User: The target is a type III secretion system chaperone from Bilophila, possibly just one domain of it.

Target sequence: MTAQELLQELGNVLGIKPQCGEAGTCRIFFDDDAVDFEAVDETFFLIAEVGSVPAGNREAVYARLLTANLFGAQTGGATLGLNEDKGIVVLHRALPLPSDYAPFEVALERFVKSLRYWKEWFALAASAPAAPSNEGAFVPGQGMMRV

Starting binder: MSLDDDIPVEEARVEELDPDEDGNRVYRVELLTDGRWYRVTFVSGNRIRMSRLDGDRPSPAVFSFRIARAARALLEEAQ

Co-folded model of the target and the binder:
Amino acid sequence: MTAQELLQELGNVLGIKPQCGEAGTCRIFFDDDAVDFEAVDETFFLIAEVGSVPAGNREAVYARLLTANLFGAQTGGATLGLNEDKGIVVLHRALPLPSDYAPFEVALERFVKSLRYWKEWFALAASAPAAPSNEGAFVPGQGMMRV
Amino acid sequence: MSLDDDIPVEEARVEELDPDEDGNRVYRVELLTDGRWYRVTFVSGNRIRMSRLDGDRPSPAVFSFRIARAARALLEEAQ
Repeated sequence: MTAQELLQELGNVLGIKPQCGEAGTCRIFFDDDAVDFEAVDETFFLIAEVGSVPAGNREAVYARLLTANLFGAQTGGATLGLNEDKGIVVLHRALPLPSDYAPFEVALERFVKSLRYWKEWFALAASAPAAPSNEGAFVPGQGMMRV
Repeated sequence: MSLDDDIPVEEARVEELDPDEDGNRVYRVELLTDGRWYRVTFVSGNRIRMSRLDGDRPSPAVFSFRIARAARALLEEAQ
């Protein structure tokens, strides 16, 4: 399937019509989460804004993002990138074209789930006090390495 | 296909609810495998809404194509 055929089938499955701009970029909202779809040559990009980089604690935030990106383990196989010019974090994934619909849907569902998780993570980070964490900050899995 | 053996509610039960404030069609889905209830709204533009239901109170849910498909497929089979 081409990018257009994939999006048409997706619209049929979801009972909606993707809104496409003049540049051929299409958008679907999953609740309040926007996902952009852009075809460039033989690549179909999924793109979404996750949140703003907070004013403080950037080292911890970037370390968390790098950890999440390792093998795509905590991003559903997508990538968390920094748009430095806008000070925002973007979730993105490149998919091959042509594609069957089923692997596209699997990839998109993982992307939407990751997008919701990371938007919630950034929302919680924005509401937290800007006080530094004390020593011995709990990190899942570090105690397991001791045993 | 109208065979009794083709009853649509093997994994899910779907019910149409009153439209929302904007007149969008709203559906309630029960996943029979886990007993959880979800609300799905198919907005005719470019938006789908999905929430979990605790009684009549909606709460945040993670989007699932399985829930969205259950709402669509079972309603095409429903009378």

Advisor: Every structure and every effect on binding described here is computed by a prediction model, not measured.

User: What does Phe65Arg do in the binder's helix?

Advisor: This candidate is far less likely to bind, by the model, which finds no convincing placement for it. Phe65 nestles among the target's Leu10, Val13, Leu14, Glu105, Leu108 and Glu109. Despite the glutamates, that pocket is largely hydrophobic and probably a poor place to bury a charge.

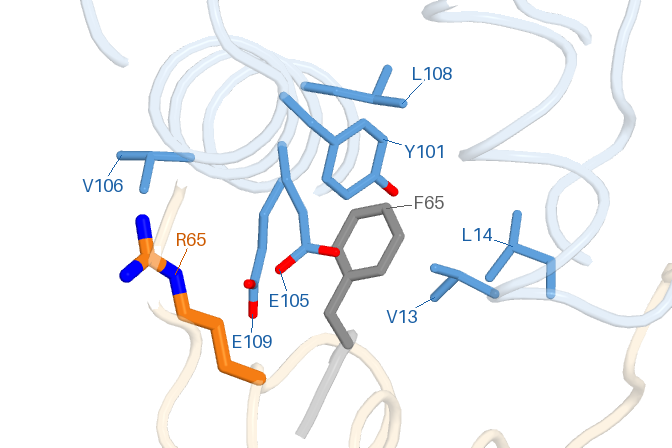
Phe65Arg laid onto the baseline's pose near target Val13, Leu14, Glu105 and Glu109, with the old side chain gray, the new one orange and target residues blue. Only one of the repeated predictions is pictured each time, with dashes for its possible hydrogen bonds; some don't hold up in repeat predictions, and the text doesn't count them.

User: And Phe65Leu?

Advisor: Predicted binding again becomes much less likely, with no reliable pose. Leucine keeps the greasy character but is smaller and branched, suggesting that the pocket also needs the ring's size and flat shape.

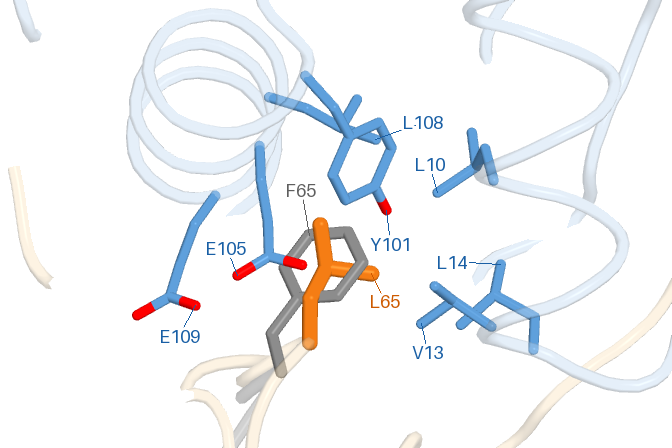
Phe65Leu with target Leu10, Val13, Leu14 and Leu108.

User: How does Phe65Asn fare?

Advisor: The model makes it far less likely to bind and cannot dock it with confidence. A short, polar amide would presumably leave the target's leucines poorly covered.

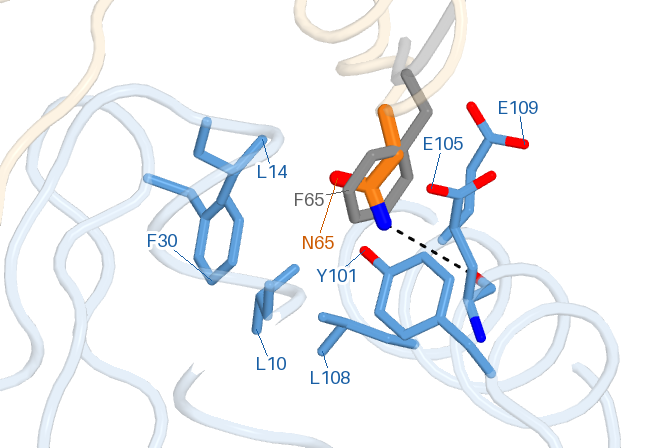
Phe65Asn with target Leu10, Leu14, Phe30 and Leu108.

User: What about Phe63Leu and Phe65His together?

Advisor: The pair is much less likely to bind, by the model, and its placement is uncertain. The binder's Phe63, in the loop before the helix, normally rests against the target's Leu14, Phe30 and Val112. Two neighbouring hydrophobic contacts change at once, so this candidate cannot apportion the loss.

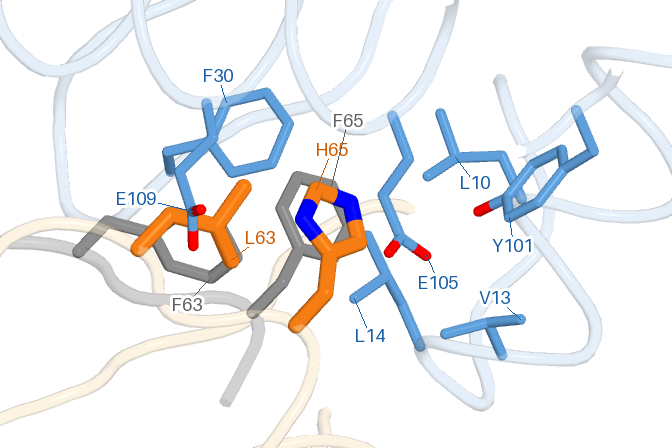
Phe63Leu and Phe65His with target Leu10, Val13, Leu14 and Phe30.

User: And Phe65His alone?

Advisor: It too is far less likely to bind in the prediction, with no dependable pose. Histidine is aromatic, but probably too small and polar for the pocket. Since it suffices for the loss, the effect of Phe63Leu remains unknown.

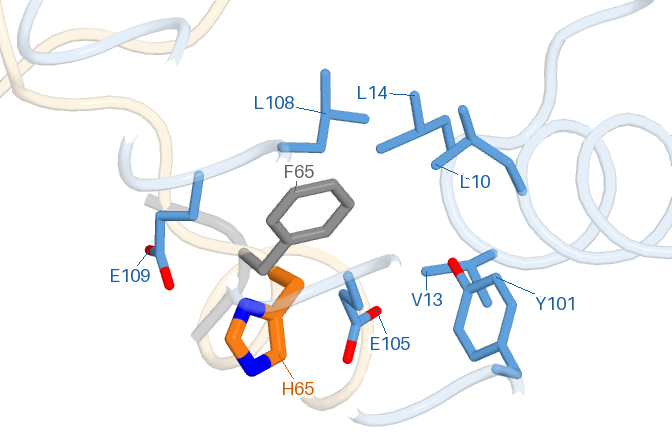
Phe65His with target Leu10, Val13, Leu14 and Glu105.

User: What happens with Arg69Ile, one helical turn along?

Advisor: By the model, binding is less likely. Arg69 lies against the target's Val13 and forms a salt bridge with Glu105; isoleucine keeps only the Val13 contact. The binder's Phe65 also shifts from target Leu10 and Val13 toward Phe30, and its Phe63 loses target Leu14. The charge pair may help seat both rings.

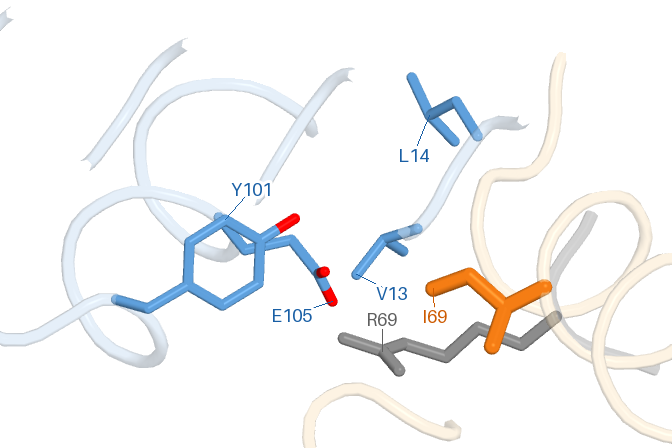
Arg69Ile with target Val13, Leu14, Tyr101 and Glu105.

User: And Arg72Gln, further along that helix?

Advisor: The predicted likelihood of binding is about the same, so the baseline stays. Arg72 hydrogen-bonds to the backbone of the target's Asn12 and leans on Gly15, whereas glutamine only grazes the stretch from Asn12 to Gly15. That hydrogen bond seems dispensable.

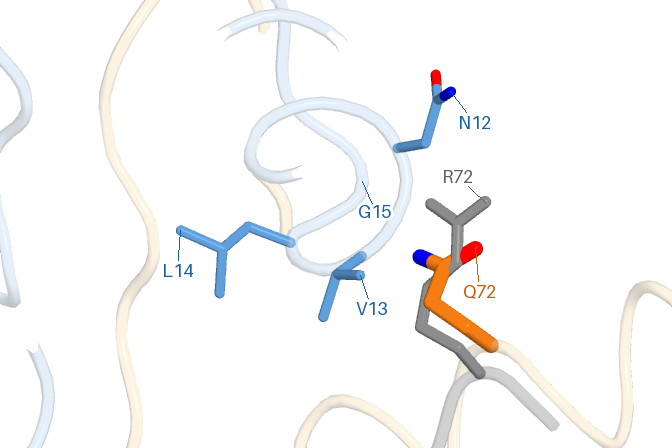
Arg72Gln with target Asn12, Val13, Leu14 and Gly15.

User: What does Val43Met do in the binder's third strand?

Advisor: It leaves binding about as likely, by the model, and is not kept. Valine has no lasting target contact, and methionine merely brushes the target's Ile16. The binder's Asn46 rearranges its contacts, while its Gly45 and Ala61 lose backbone hydrogen bonds, with no evident net effect.

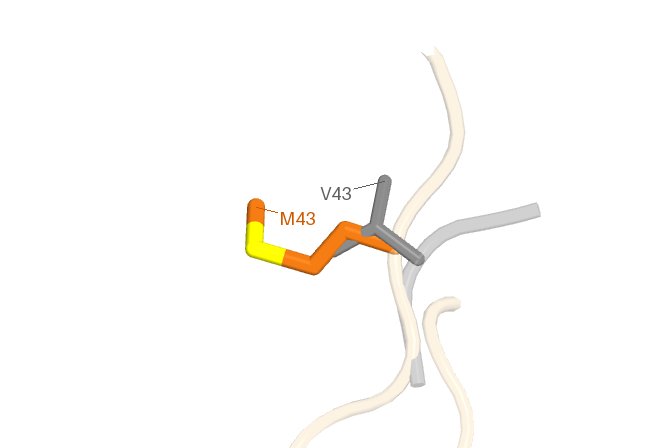
Val43Met, with no target residue close enough to be drawn.

User: How about Ala61Arg, in the fifth strand?

Advisor: This candidate is more likely to bind, by the model, and becomes the baseline. Alanine offers only a backbone hydrogen bond to the target's Arg116. Arginine reaches the target's Asp31 and forms a salt bridge with Asp33, plausibly because a long, positive side chain suits this acidic patch. The binder's Val62 takes over the bond to Arg116, giving up its contact with target Lys113.

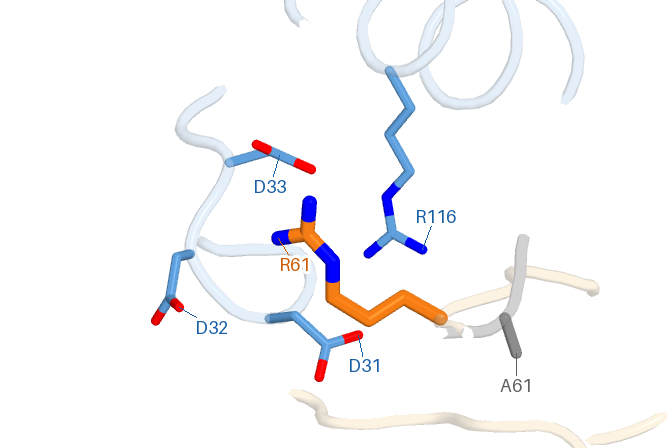
Ala61Arg with target Asp31, Asp32, Asp33 and Arg116.

User: What about Phe42Tyr with Arg52Val, in the third and fourth strands?

Advisor: Together they make binding more likely in the model, and both are carried forward. In the baseline, Phe42 touches the target's Leu14; tyrosine hydrogen-bonds to that residue's backbone and lies against Gly15 and Ile16. Binder position 52 has no consistent target contact before or after. Elsewhere, the binder's Arg49 gains a salt bridge with target Asp31, while its Ile48 loses hydrophobic contacts. The tyrosine offers the more visible explanation, but neither mutation is isolated.

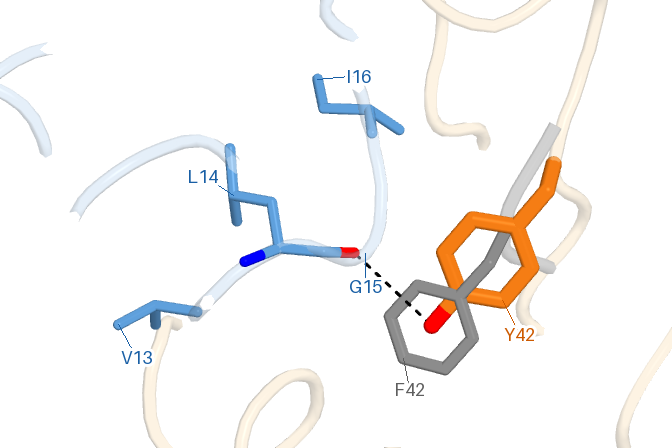
Phe42Tyr with target Val13, Leu14, Gly15 and Ile16.

User: What does Phe65Tyr do on this baseline?

Advisor: The model finds it less likely to bind, so phenylalanine stays. Tyrosine retains most of the pocket contacts and hydrogen-bonds to the backbone of the target's Glu105. However, it loses the Leu108 contact and a backbone hydrogen bond to Glu109, and the binder's Met50 loses its bond to target Asp31. The six-membered ring apparently still fits, while the hydroxyl disturbs its seating.

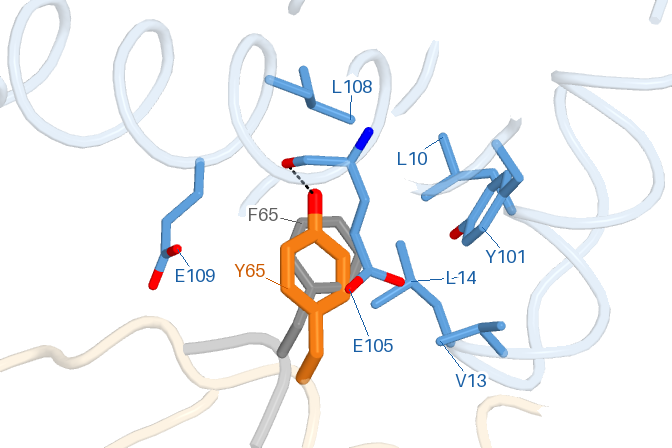
Phe65Tyr with target Leu14, Glu105, Leu108 and Glu109.

User: And Leu75Lys, near the end of the binder's helix?

Advisor: Binding is more likely, by the model, making this the new baseline. Leucine makes no regular target contact and lysine only skims the target's Gly15, so direct contacts do not explain the gain. The binder's Asn46 picks up target Pro18 and Arg27, and its Ile48 regains target Phe30. Its Tyr42 loses the hydrogen bond to target Leu14, which therefore seems inessential, and its Arg49 loses the Asp31 salt bridge.

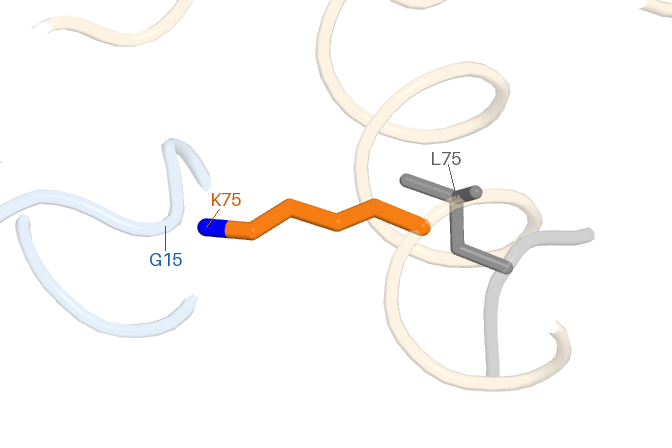
Leu75Lys with target Gly15.

User: How do Arg49Lys and Pro60Ala fare, in the fourth and fifth strands?

Advisor: The model rates this candidate more likely to bind, and both mutations join the baseline. Lysine keeps Arg49's contact with the target's Asp31 but drops its salt bridge to Asp32, which now pairs with the binder's Arg61. Binder position 60 has no persistent target contact either way. Arg61 may be a better placed partner, or removing proline may relax its strand; the two mutations cannot be separated.

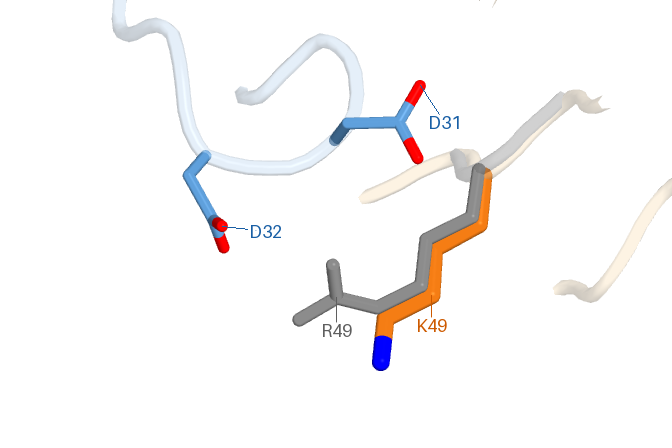
Arg49Lys with target Asp31 and Asp32.

User: What about Arg47Met, also in the fourth strand?

Advisor: It is neither more nor less likely to bind to any clear degree, by the model, and is not adopted. Methionine preserves Arg47's contact with the target's Phe29 but loses the hydrogen bond to Asp31's backbone and the salt bridge with Asp32. A long, flexible side chain against Phe29 may be enough here.

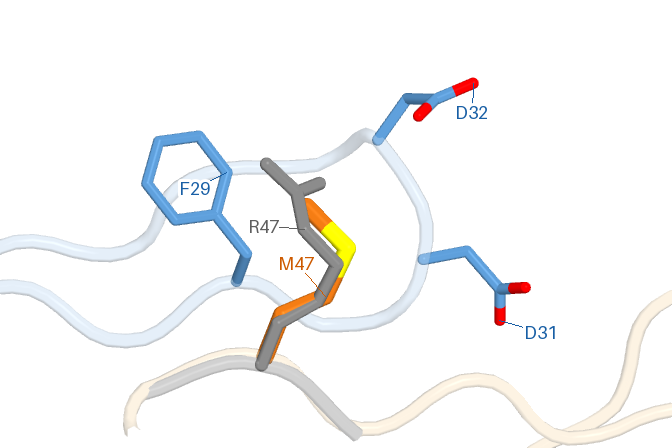
Arg47Met with target Phe29, Asp31 and Asp32.

User: And Asn46Val together with Arg47Met?

Advisor: Predicted binding is far less likely, and no trustworthy pose emerges. The binder's Asn46, in the loop before the fourth strand, touches the target's Pro18, Gln19 and Phe29 and shares a backbone hydrogen bond with Phe29. Since Arg47Met alone changes little, suspicion falls on Asn46Val, at least in this combination. Branched valine may resist a turn shape that asparagine adopts easily.

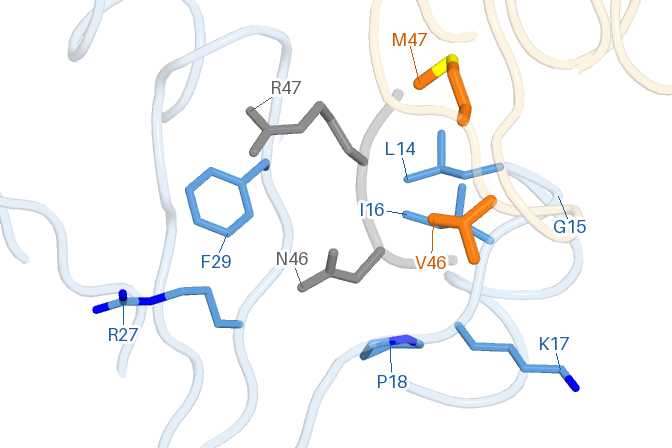
Asn46Val and Arg47Met laid onto the baseline's pose, with target Lys17, Pro18, Arg27 and Phe29.

User: What happens with Leu3His and Arg47Tyr?

Advisor: This pair is less likely to bind, by the model. Leu3, in the binder's opening loop, rests on the target's Ala102 and Glu105, and histidine gives up both contacts. Tyrosine, like methionine, keeps target Phe29 while losing the bonds to Asp31 and Asp32. That resemblance hints that losing the leucine matters, though the bulky tyrosine could also be responsible.

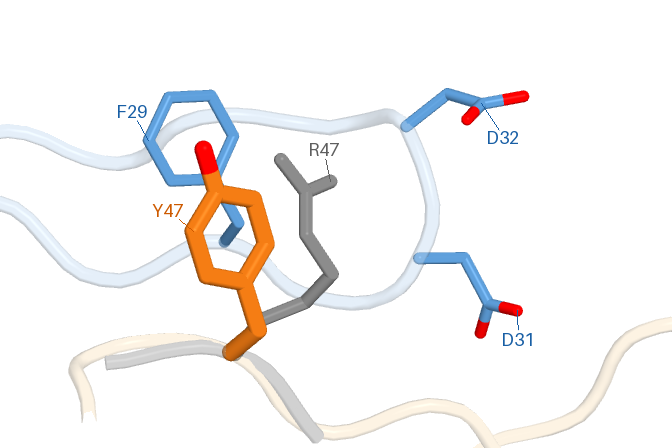
Arg47Tyr with target Phe29, Asp31 and Asp32.

User: How about Ile48Lys, in the fourth strand?

Advisor: The model makes binding far less likely. Backbone hydrogen bonds to the target's Phe29 and Asp31 survive, but the side chain leaves Phe30 to touch Leu14 and hydrogen-bond to its backbone. One new bond probably cannot repay the cost of putting a charge among hydrophobic residues.

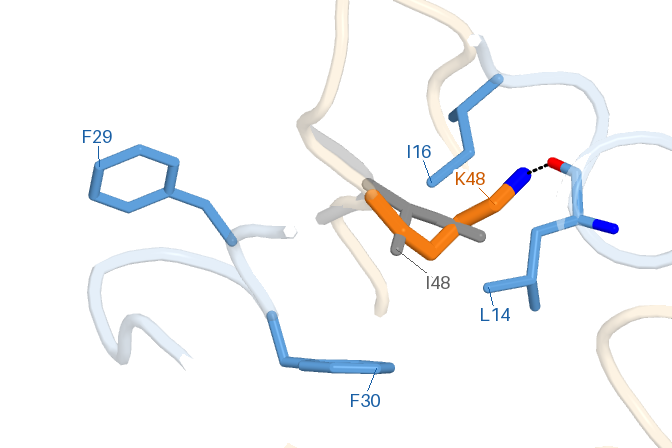
Ile48Lys with target Leu14, Ile16, Phe29 and Phe30.

User: And Val62Met, in the loop before the binder's helix?

Advisor: Its predicted likelihood of binding is essentially unchanged, so the baseline stays. Both residues hydrogen-bond to the target's Arg116 through their backbone, which probably explains why the side chain matters little.

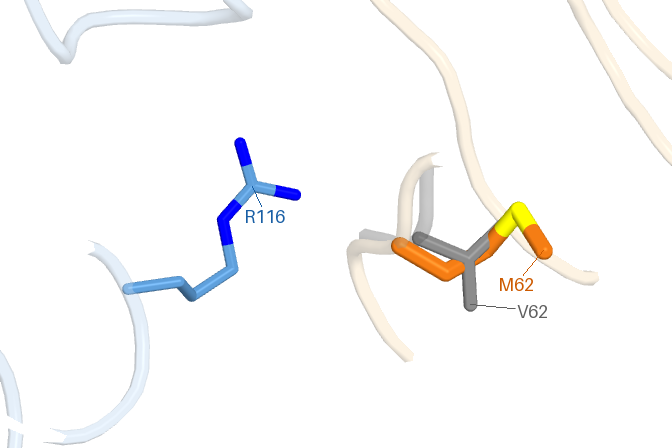
Val62Met with target Arg116.

User: Which design is best overall?

Advisor: The one carrying Phe42Tyr, Arg49Lys, Arg52Val, Pro60Ala, Ala61Arg and Leu75Lys. By the model, it is far more likely to bind than the starting design, and its interface is predicted with confidence.

Final binder: MSLDDDIPVEEARVEELDPDEDGNRVYRVELLTDGRWYRVTYVSGNRIKMSVLDGDRPSARVFSFRIARAARALKEEAQ

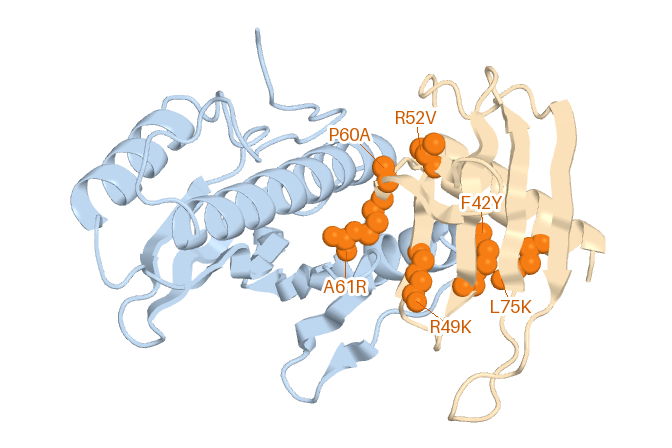
The whole final complex, with the target pale blue, the binder pale orange and side chains that differ from the start as orange spheres.

User: What does this target want from a binder?

Advisor: The predictions favor a hydrophobic centre. Binder position 65 needs phenylalanine in the pocket lined by the target's Leu10, Val13, Leu14 and Leu108. The binder's Ile48 and Phe63 cover target Phe30 alongside it, although Phe63's own contribution is untested. Binder residues 45 to 50 make backbone hydrogen bonds with target Lys17, Phe29 and Asp31, and Asn46 appears worth preserving there.

Around that centre, the predictions favor positive side chains facing acidic ones: binder Arg69 by target Glu105, and binder Arg61 by the target's Asp31 to Asp33. Lysine at binder position 75 is also favored, for unclear reasons. The binder's Tyr42, Lys49, Val52 and Ala60 are supported only in pairs, and its Leu3 is tentatively worth keeping. Binder positions 43, 47, 62 and 72 each tolerate a replacement. By the model, the changes to avoid are a smaller or more polar residue at binder position 65, a charge at 48, loss of the salt bridge at 69 and, probably, valine at 46.